Reshaping a minibinder for thioredoxin-like protein 4A

The starting design is a 69-residue minibinder that rests its second and third helices against thioredoxin-like protein 4A from Chytriomyces confervae.

Target: MNMPIQLHSGTQVDDAILGEQDKLVIVRFGHGSNSSCIRTDELLCSISEAVAGIATIYLVDTLEVPDFNKMYELKESCALMFFYRNKEISIDVGGTGLYRMIDWSCVERQDMAELVESVHRVARKGRSSVATSVVFKLL

Starting design: NSLINEDIEERARQAVIKAREAGSGILPYLNKLVEELAAESPEKAEWLDGDGANEVYQLAYRIAKELQQ

Predicted complex (target, then binder):
Amino acid sequence: MNMPIQLHSGTQVDDAILGEQDKLVIVRFGHGSNSSCIRTDELLCSISEAVAGIATIYLVDTLEVPDFNKMYELKESCALMFFYRNKEISIDVGGTGLYRMIDWSCVERQDMAELVESVHRVARKGRSSVATSVVFKLL
Amino acid sequence: NSLINEDIEERARQAVIKAREAGSGILPYLNKLVEELAAESPEKAEWLDGDGANEVYQLAYRIAKELQQ
């Protein structure tokens, strides 16, 4: 029932991330008509109620909001980024920034919810990288 | 122990200005600033690994709001 909020400007993205001090901020960068993004958005929608107490989920269309494309090296048609208290939190998948290449459409709902809970827990301890036993496909 | 000073405040201001001139969100430029500060000394690195990064981000955020005025 809880649909992720779409953001429509670089200022709105900055506000969403910089204004949140307690919850994990999850941002999907991509394009909503792309099949990988559609499936990723369905996954995010399916967990949004379960994680609402610890995470806020936003959707960003990279054609409408190109402000972050260059600096975040957004090369994939659909990527998730995680932020806690302004700081990007990476998922360790064997290299810097590779977590942005994860094919989230292959991730089960329960695994995604548990991952979000784990990322929030680790980030609250002051860490900016999260190790996980979940095996991901990369795009 | 906050290490915020006039130098860091001016650099935060310049990061916000540069981001706006580039048509970018401010957060990626703040990420670079925090990296640069951490490289300057072990004291700054330790502070930024704790609460210092959030202090720098929030300082820059306040500056950005003032400049939107």

On binder helix 2, Ile26, Leu27, Pro28 and Tyr29 cover a largely hydrophobic patch that includes target Ile17, Leu18, Phe68 and Met71. On helix 3, Asn54 and Gln58 hydrogen-bond to target Asn86, and Tyr61 to target Asp15. All structures and outcomes here come from computation, not measurement. Each variant is built from and compared with the reference, the best design so far.

Problem. What follows from G23H in the loop before helix 2, with D51S in helix 3?

Solution. The pair is predicted to be neutral and is not kept. His23 only grazes target Asp67, as glycine does, and Ser51 gives up a marginal contact with target Arg85. A new salt bridge from binder Lys65 to target Asp15 brings no evident gain.

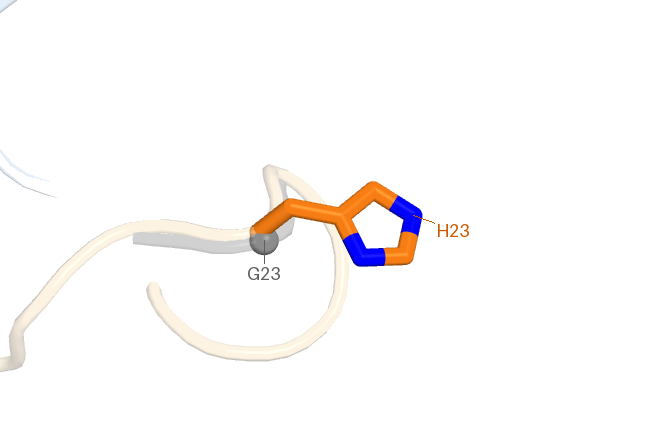
G23H, with no target residue near enough to draw; close-ups show old side chains in gray, new ones in orange and target residues in blue. In every panel, a dashed line is a polar contact in that particular model; a bond that most other predictions lack is treated as absent in the text.

Problem. How do Q58N and Y61L fare in helix 3?

Solution. The variant ranks far worse. The shorter Asn58 loses glutamine's hydrogen bonds to target Asn86 and the Leu18 backbone. Leu61 still touches target Leu18 but has no hydroxyl to offer Asp15. Either loss could contribute.

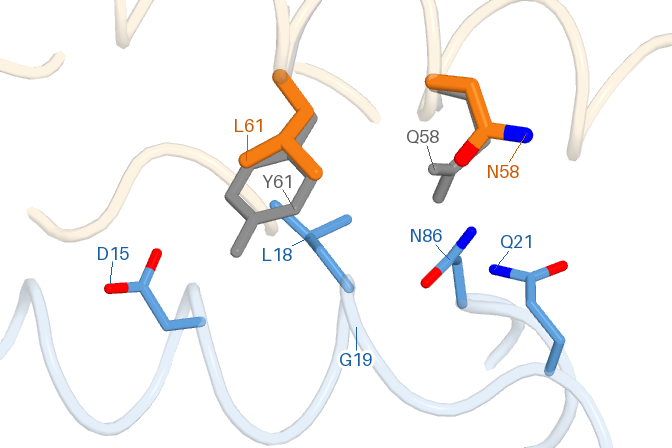
Q58N and Y61L beside target Asp15, Leu18 and Asn86.

Problem. What about L27F in helix 2 with Y57V in helix 3?

Solution. This is a poorer predicted binder. Phe27 trades contact with target Phe83 for Asp14, and the small Val57 no longer reaches target Leu18. Binder Gln58 also loses both hydrogen bonds, suggesting a wider disturbance of the fit.

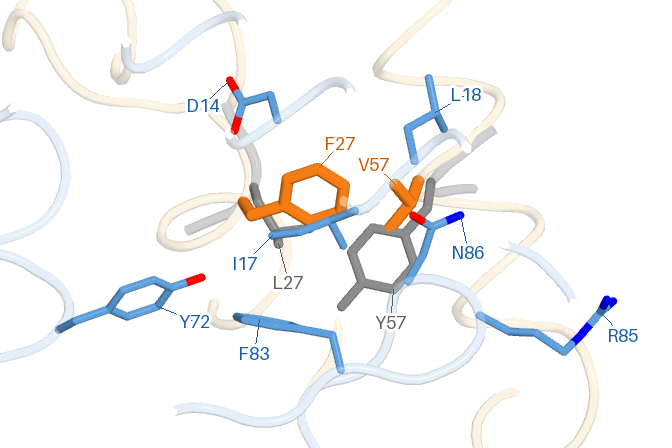
L27F and Y57V with target Asp14, Leu18, Phe83 and Asn86.

Problem. How does I17L in binder helix 1 perform with N54E in helix 3?

Solution. The variant ranks better and becomes the reference. Glu54 replaces hydrogen bonds to target Gln21 and Asn86 with a salt bridge to target Arg85. Charge pairing may help, although binder position 17, which has no lasting target contact either way, could contribute through the fold.

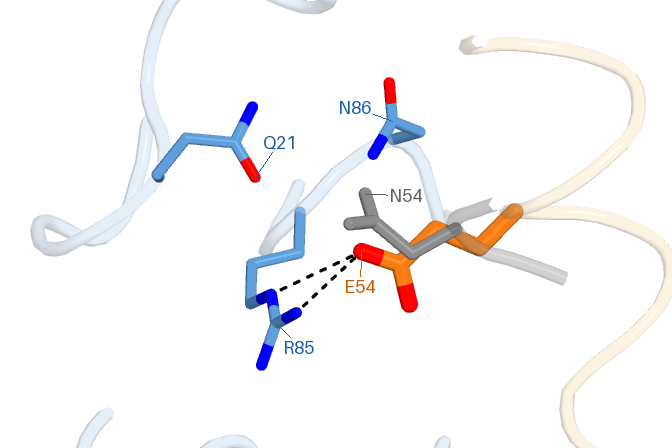
N54E near target Gln21, Arg85 and Asn86.

Problem. What happens when P28R in helix 2 accompanies Y61L?

Solution. The pair is predicted to be strongly deleterious. No reliable placement emerges, so the new contacts are unknown. Pro28 lies against target Phe68 and Met71 in the reference, a nonpolar surface that probably suits arginine poorly, and the Tyr61 hydroxyl is again removed.

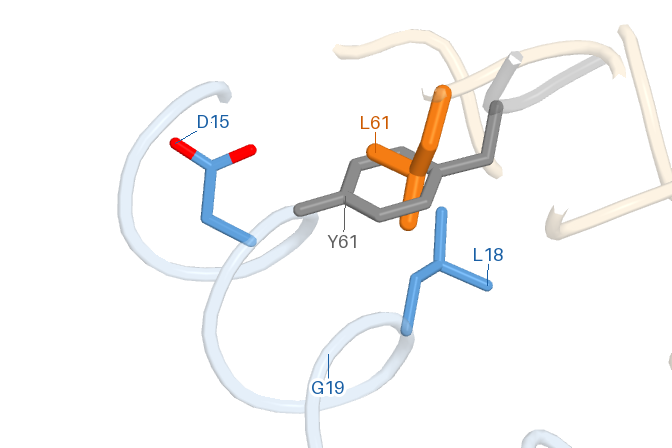
Y61L with target Asp15, Leu18 and Gly19.

Problem. What is the effect of G25R in the loop with L27P?

Solution. The variant ranks far worse and cannot be positioned with confidence. Proline lacks the amide hydrogen that Leu27 donates to target Asp14. Arginine may also be too bulky where the Gly25 backbone bonds to target Asp67.

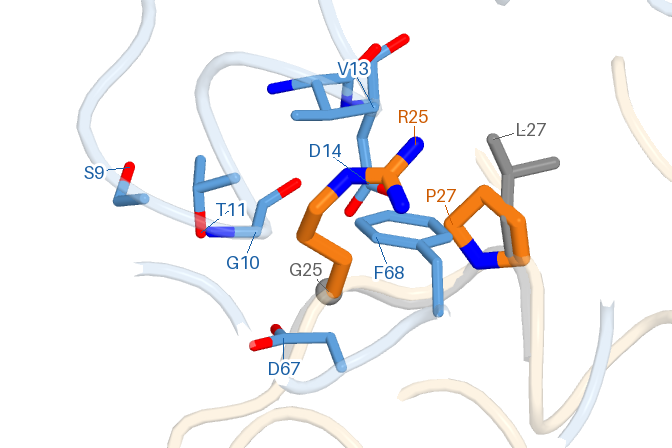
G25R and L27P laid onto the reference pose, near target Gly10, Asp14, Asp67 and Phe68.

Problem. How does G25A with Y57K compare?

Solution. It is predicted to bind better and becomes the reference. Ala25 retains the backbone bond and adds packing against target Gly10, Asp67 and Phe68, plausibly filling a small hollow. Lys57 only brushes target Leu18 and Asn86, where tyrosine packs. The contacts point to alanine, but neither substitution is tested alone.

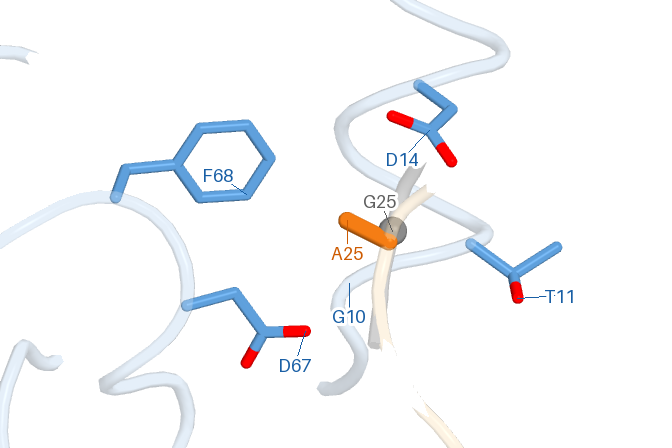
G25A among target Gly10, Asp67 and Phe68.

Problem. What results from pairing L27V with Y61L?

Solution. This is a far poorer predicted binder, and its pose shifts. The shorter Val27 loses target Phe68 and Met71, while Leu61 loses target Asp15 and Gly19. Both helices thus give up part of their footing.

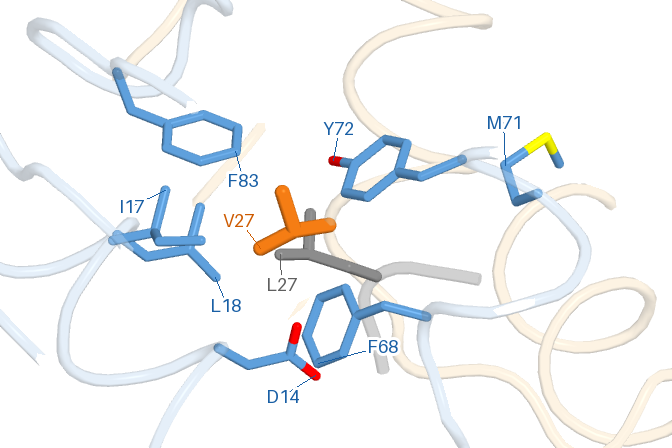
L27V facing target Ile17, Leu18, Phe68 and Met71.

Problem. How do G50L and Y61E perform in helix 3?

Solution. The variant ranks far worse. Leu50 turns a glancing contact with target Lys87 into a backbone hydrogen bond, but Glu61 keeps only target Leu18 among tyrosine's partners. Its negative charge may also repel target Asp15.

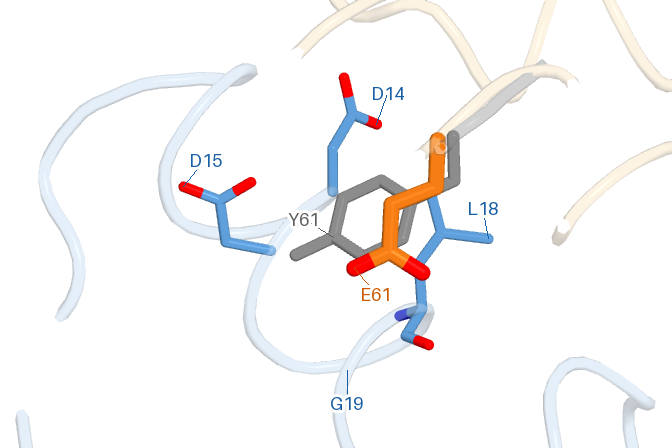
Y61E near target Asp14, Asp15, Leu18 and Gly19.

Problem. What do the charge-preserving substitutions E54D and K57R do?

Solution. They are predicted to be deleterious. Asp54 exchanges packing against target Asn86 and Lys87 for a salt bridge to Arg85 and a hydrogen bond to Asn86. Arg57 lies more fully against target Leu18 and Asn86. These apparent gains do not explain the result.

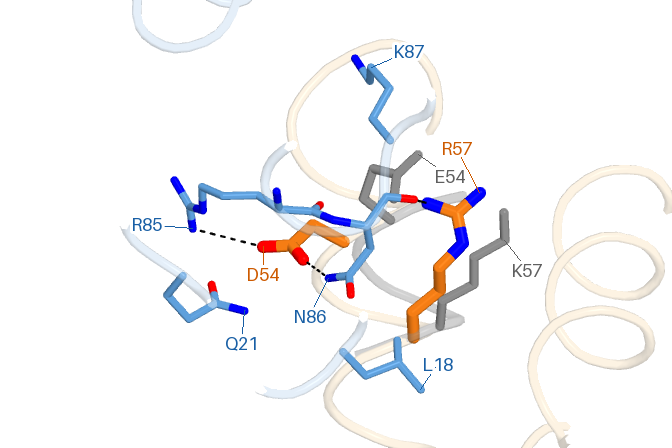
E54D and K57R beside target Leu18, Arg85, Asn86 and Lys87.

Problem. What comes of E54N with A60G, both in helix 3?

Solution. The pair is predicted to be beneficial and is carried into the reference. The restored Asn54 hydrogen-bonds to target Gln21 and Asn86, whereas glutamate by now only packs against that target loop's Asn86 and Lys87. Binder Asp49 and Lys57 gain bonds to the same loop. Position 60 has no stable target contact before or after, though an indirect effect is possible.

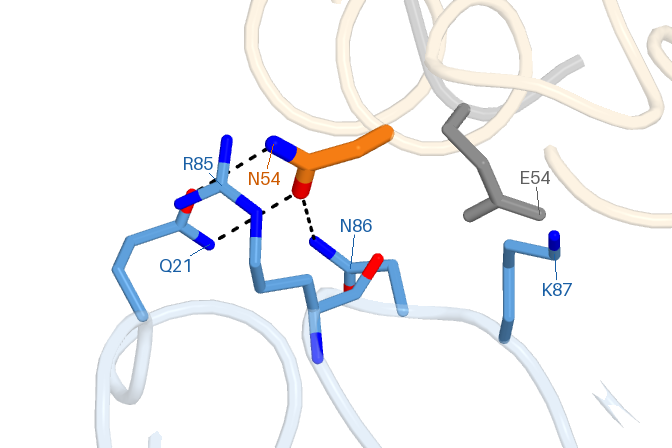
E54N with target Gln21, Arg85, Asn86 and Lys87.

Problem. How does the binder's loop respond to S24L and A25R?

Solution. The variant ranks far worse, with no dependable pose. Ser24 only skims target Asp67, but Ala25 sits against target Gly10, Asp67 and Phe68. Both variants carrying Arg25 fare poorly, which suggests crowding, though each has a second substitution.

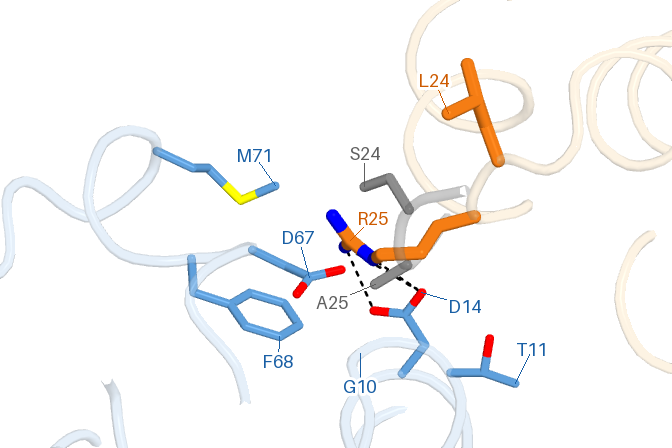
S24L and A25R near target Gly10, Asp67 and Phe68.

Problem. What about A25S with K57Y?

Solution. The variant is predicted to bind worse. Ser25 adds a hydrogen bond to target Asp14 while binder Leu27 loses its own, so the two may compete. Tyr57 regains target Leu18 but forfeits lysine's bond to the target's Asn86 backbone.

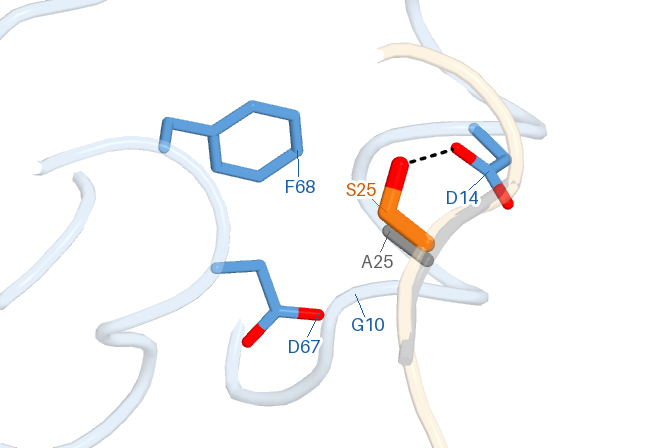
A25S beside target Gly10, Asp14, Asp67 and Phe68.

Problem. How do I26P and N31K fare in helix 2?

Solution. They are predicted to be strongly deleterious, and the placement is uncertain. Proline cannot supply Ile26's backbone hydrogen bond to target Asp14. Lysine may also fit badly where Asn31 touches target Met71 and bonds to Tyr72.

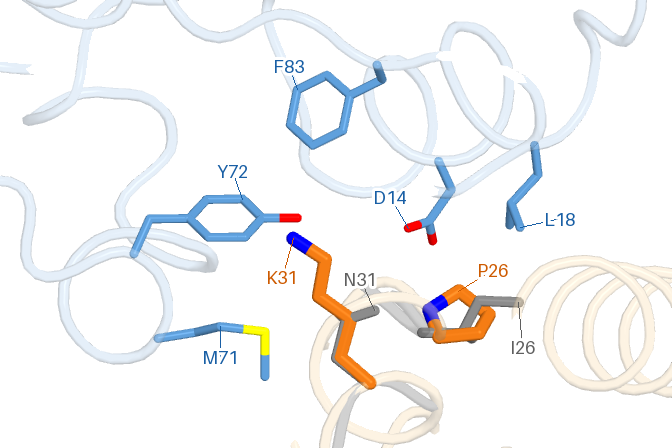
I26P and N31K laid onto the reference pose, with target Asp14, Leu18, Met71 and Tyr72.

Problem. What follows from I26M with Q58R?

Solution. The variant ranks far worse. Met26 keeps target Asp14 but loses Leu18. Arg58 makes only fleeting contacts, losing glutamine's bond to the target's Leu18 backbone. Releasing that leucine from two sides may explain the drop.

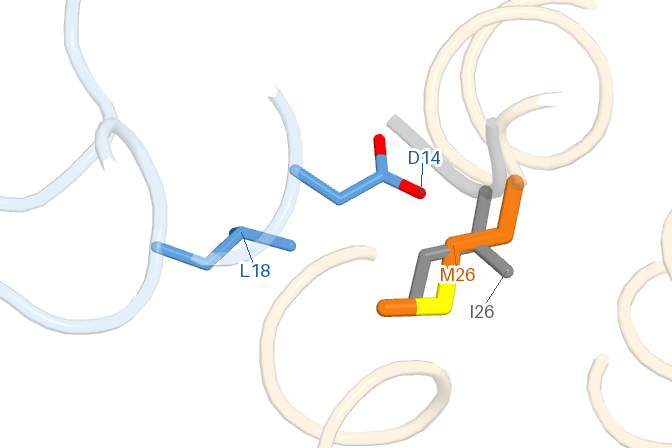
I26M next to target Asp14 and Leu18.

Problem. How does L27I with N54Y compare?

Solution. It is predicted to be neutral, and the reference stands. Ile27 preserves leucine's contacts, while Tyr54 still bonds to target Gln21 and packs against Asn86 instead of bonding to it. Similar coverage probably accounts for the similar rank.

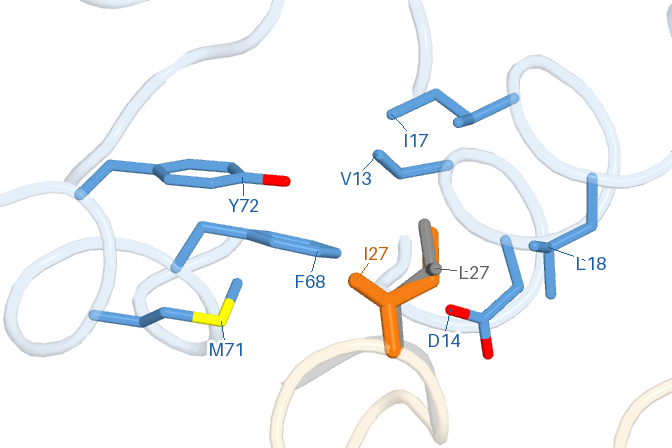
L27I among target Asp14, Ile17, Leu18 and Phe68.

The best design carries I17L, G25A, Y57K and A60G, with position 54 back at asparagine. It ranks far better than the start, and its interface is confidently predicted.

Final design: NSLINEDIEERARQAVLKAREAGSAILPYLNKLVEELAAESPEKAEWLDGDGANEVKQLGYRIAKELQQ

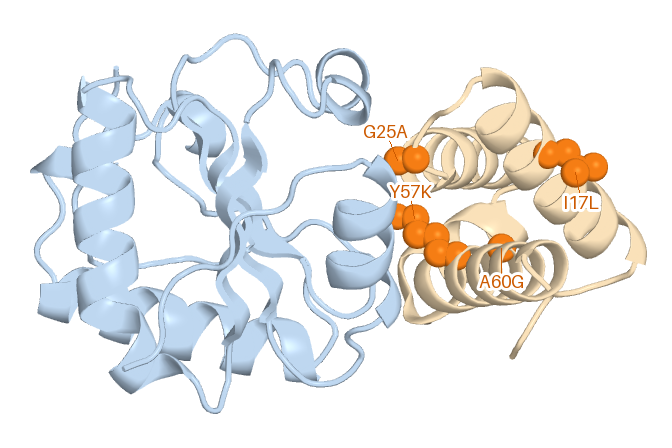
The final complex, with the target pale blue, the binder pale orange and side chains that differ from the start as orange spheres.

Because substitutions come in pairs, the preferences of single positions are inferences. Around the start of binder helix 2, the predictions favor a small Ala25, Ile26 against target Leu18, leucine or isoleucine at 27, and Pro28 on target Phe68 and Met71. The backbone amides at 26 and 27 should stay available to target Asp14.

On helix 3, they favor Gln58, long enough to reach the target's Leu18 backbone, and Tyr61, which packs while bonding to target Asp15. Asn54 and Lys57 suit the target's Asn86 loop, with position 54 allowing some variety. The predictions argue against arginine at binder positions 25, 28 or 58, proline at 26 or 27, a shortened side chain at 58, and leucine or glutamate at 61.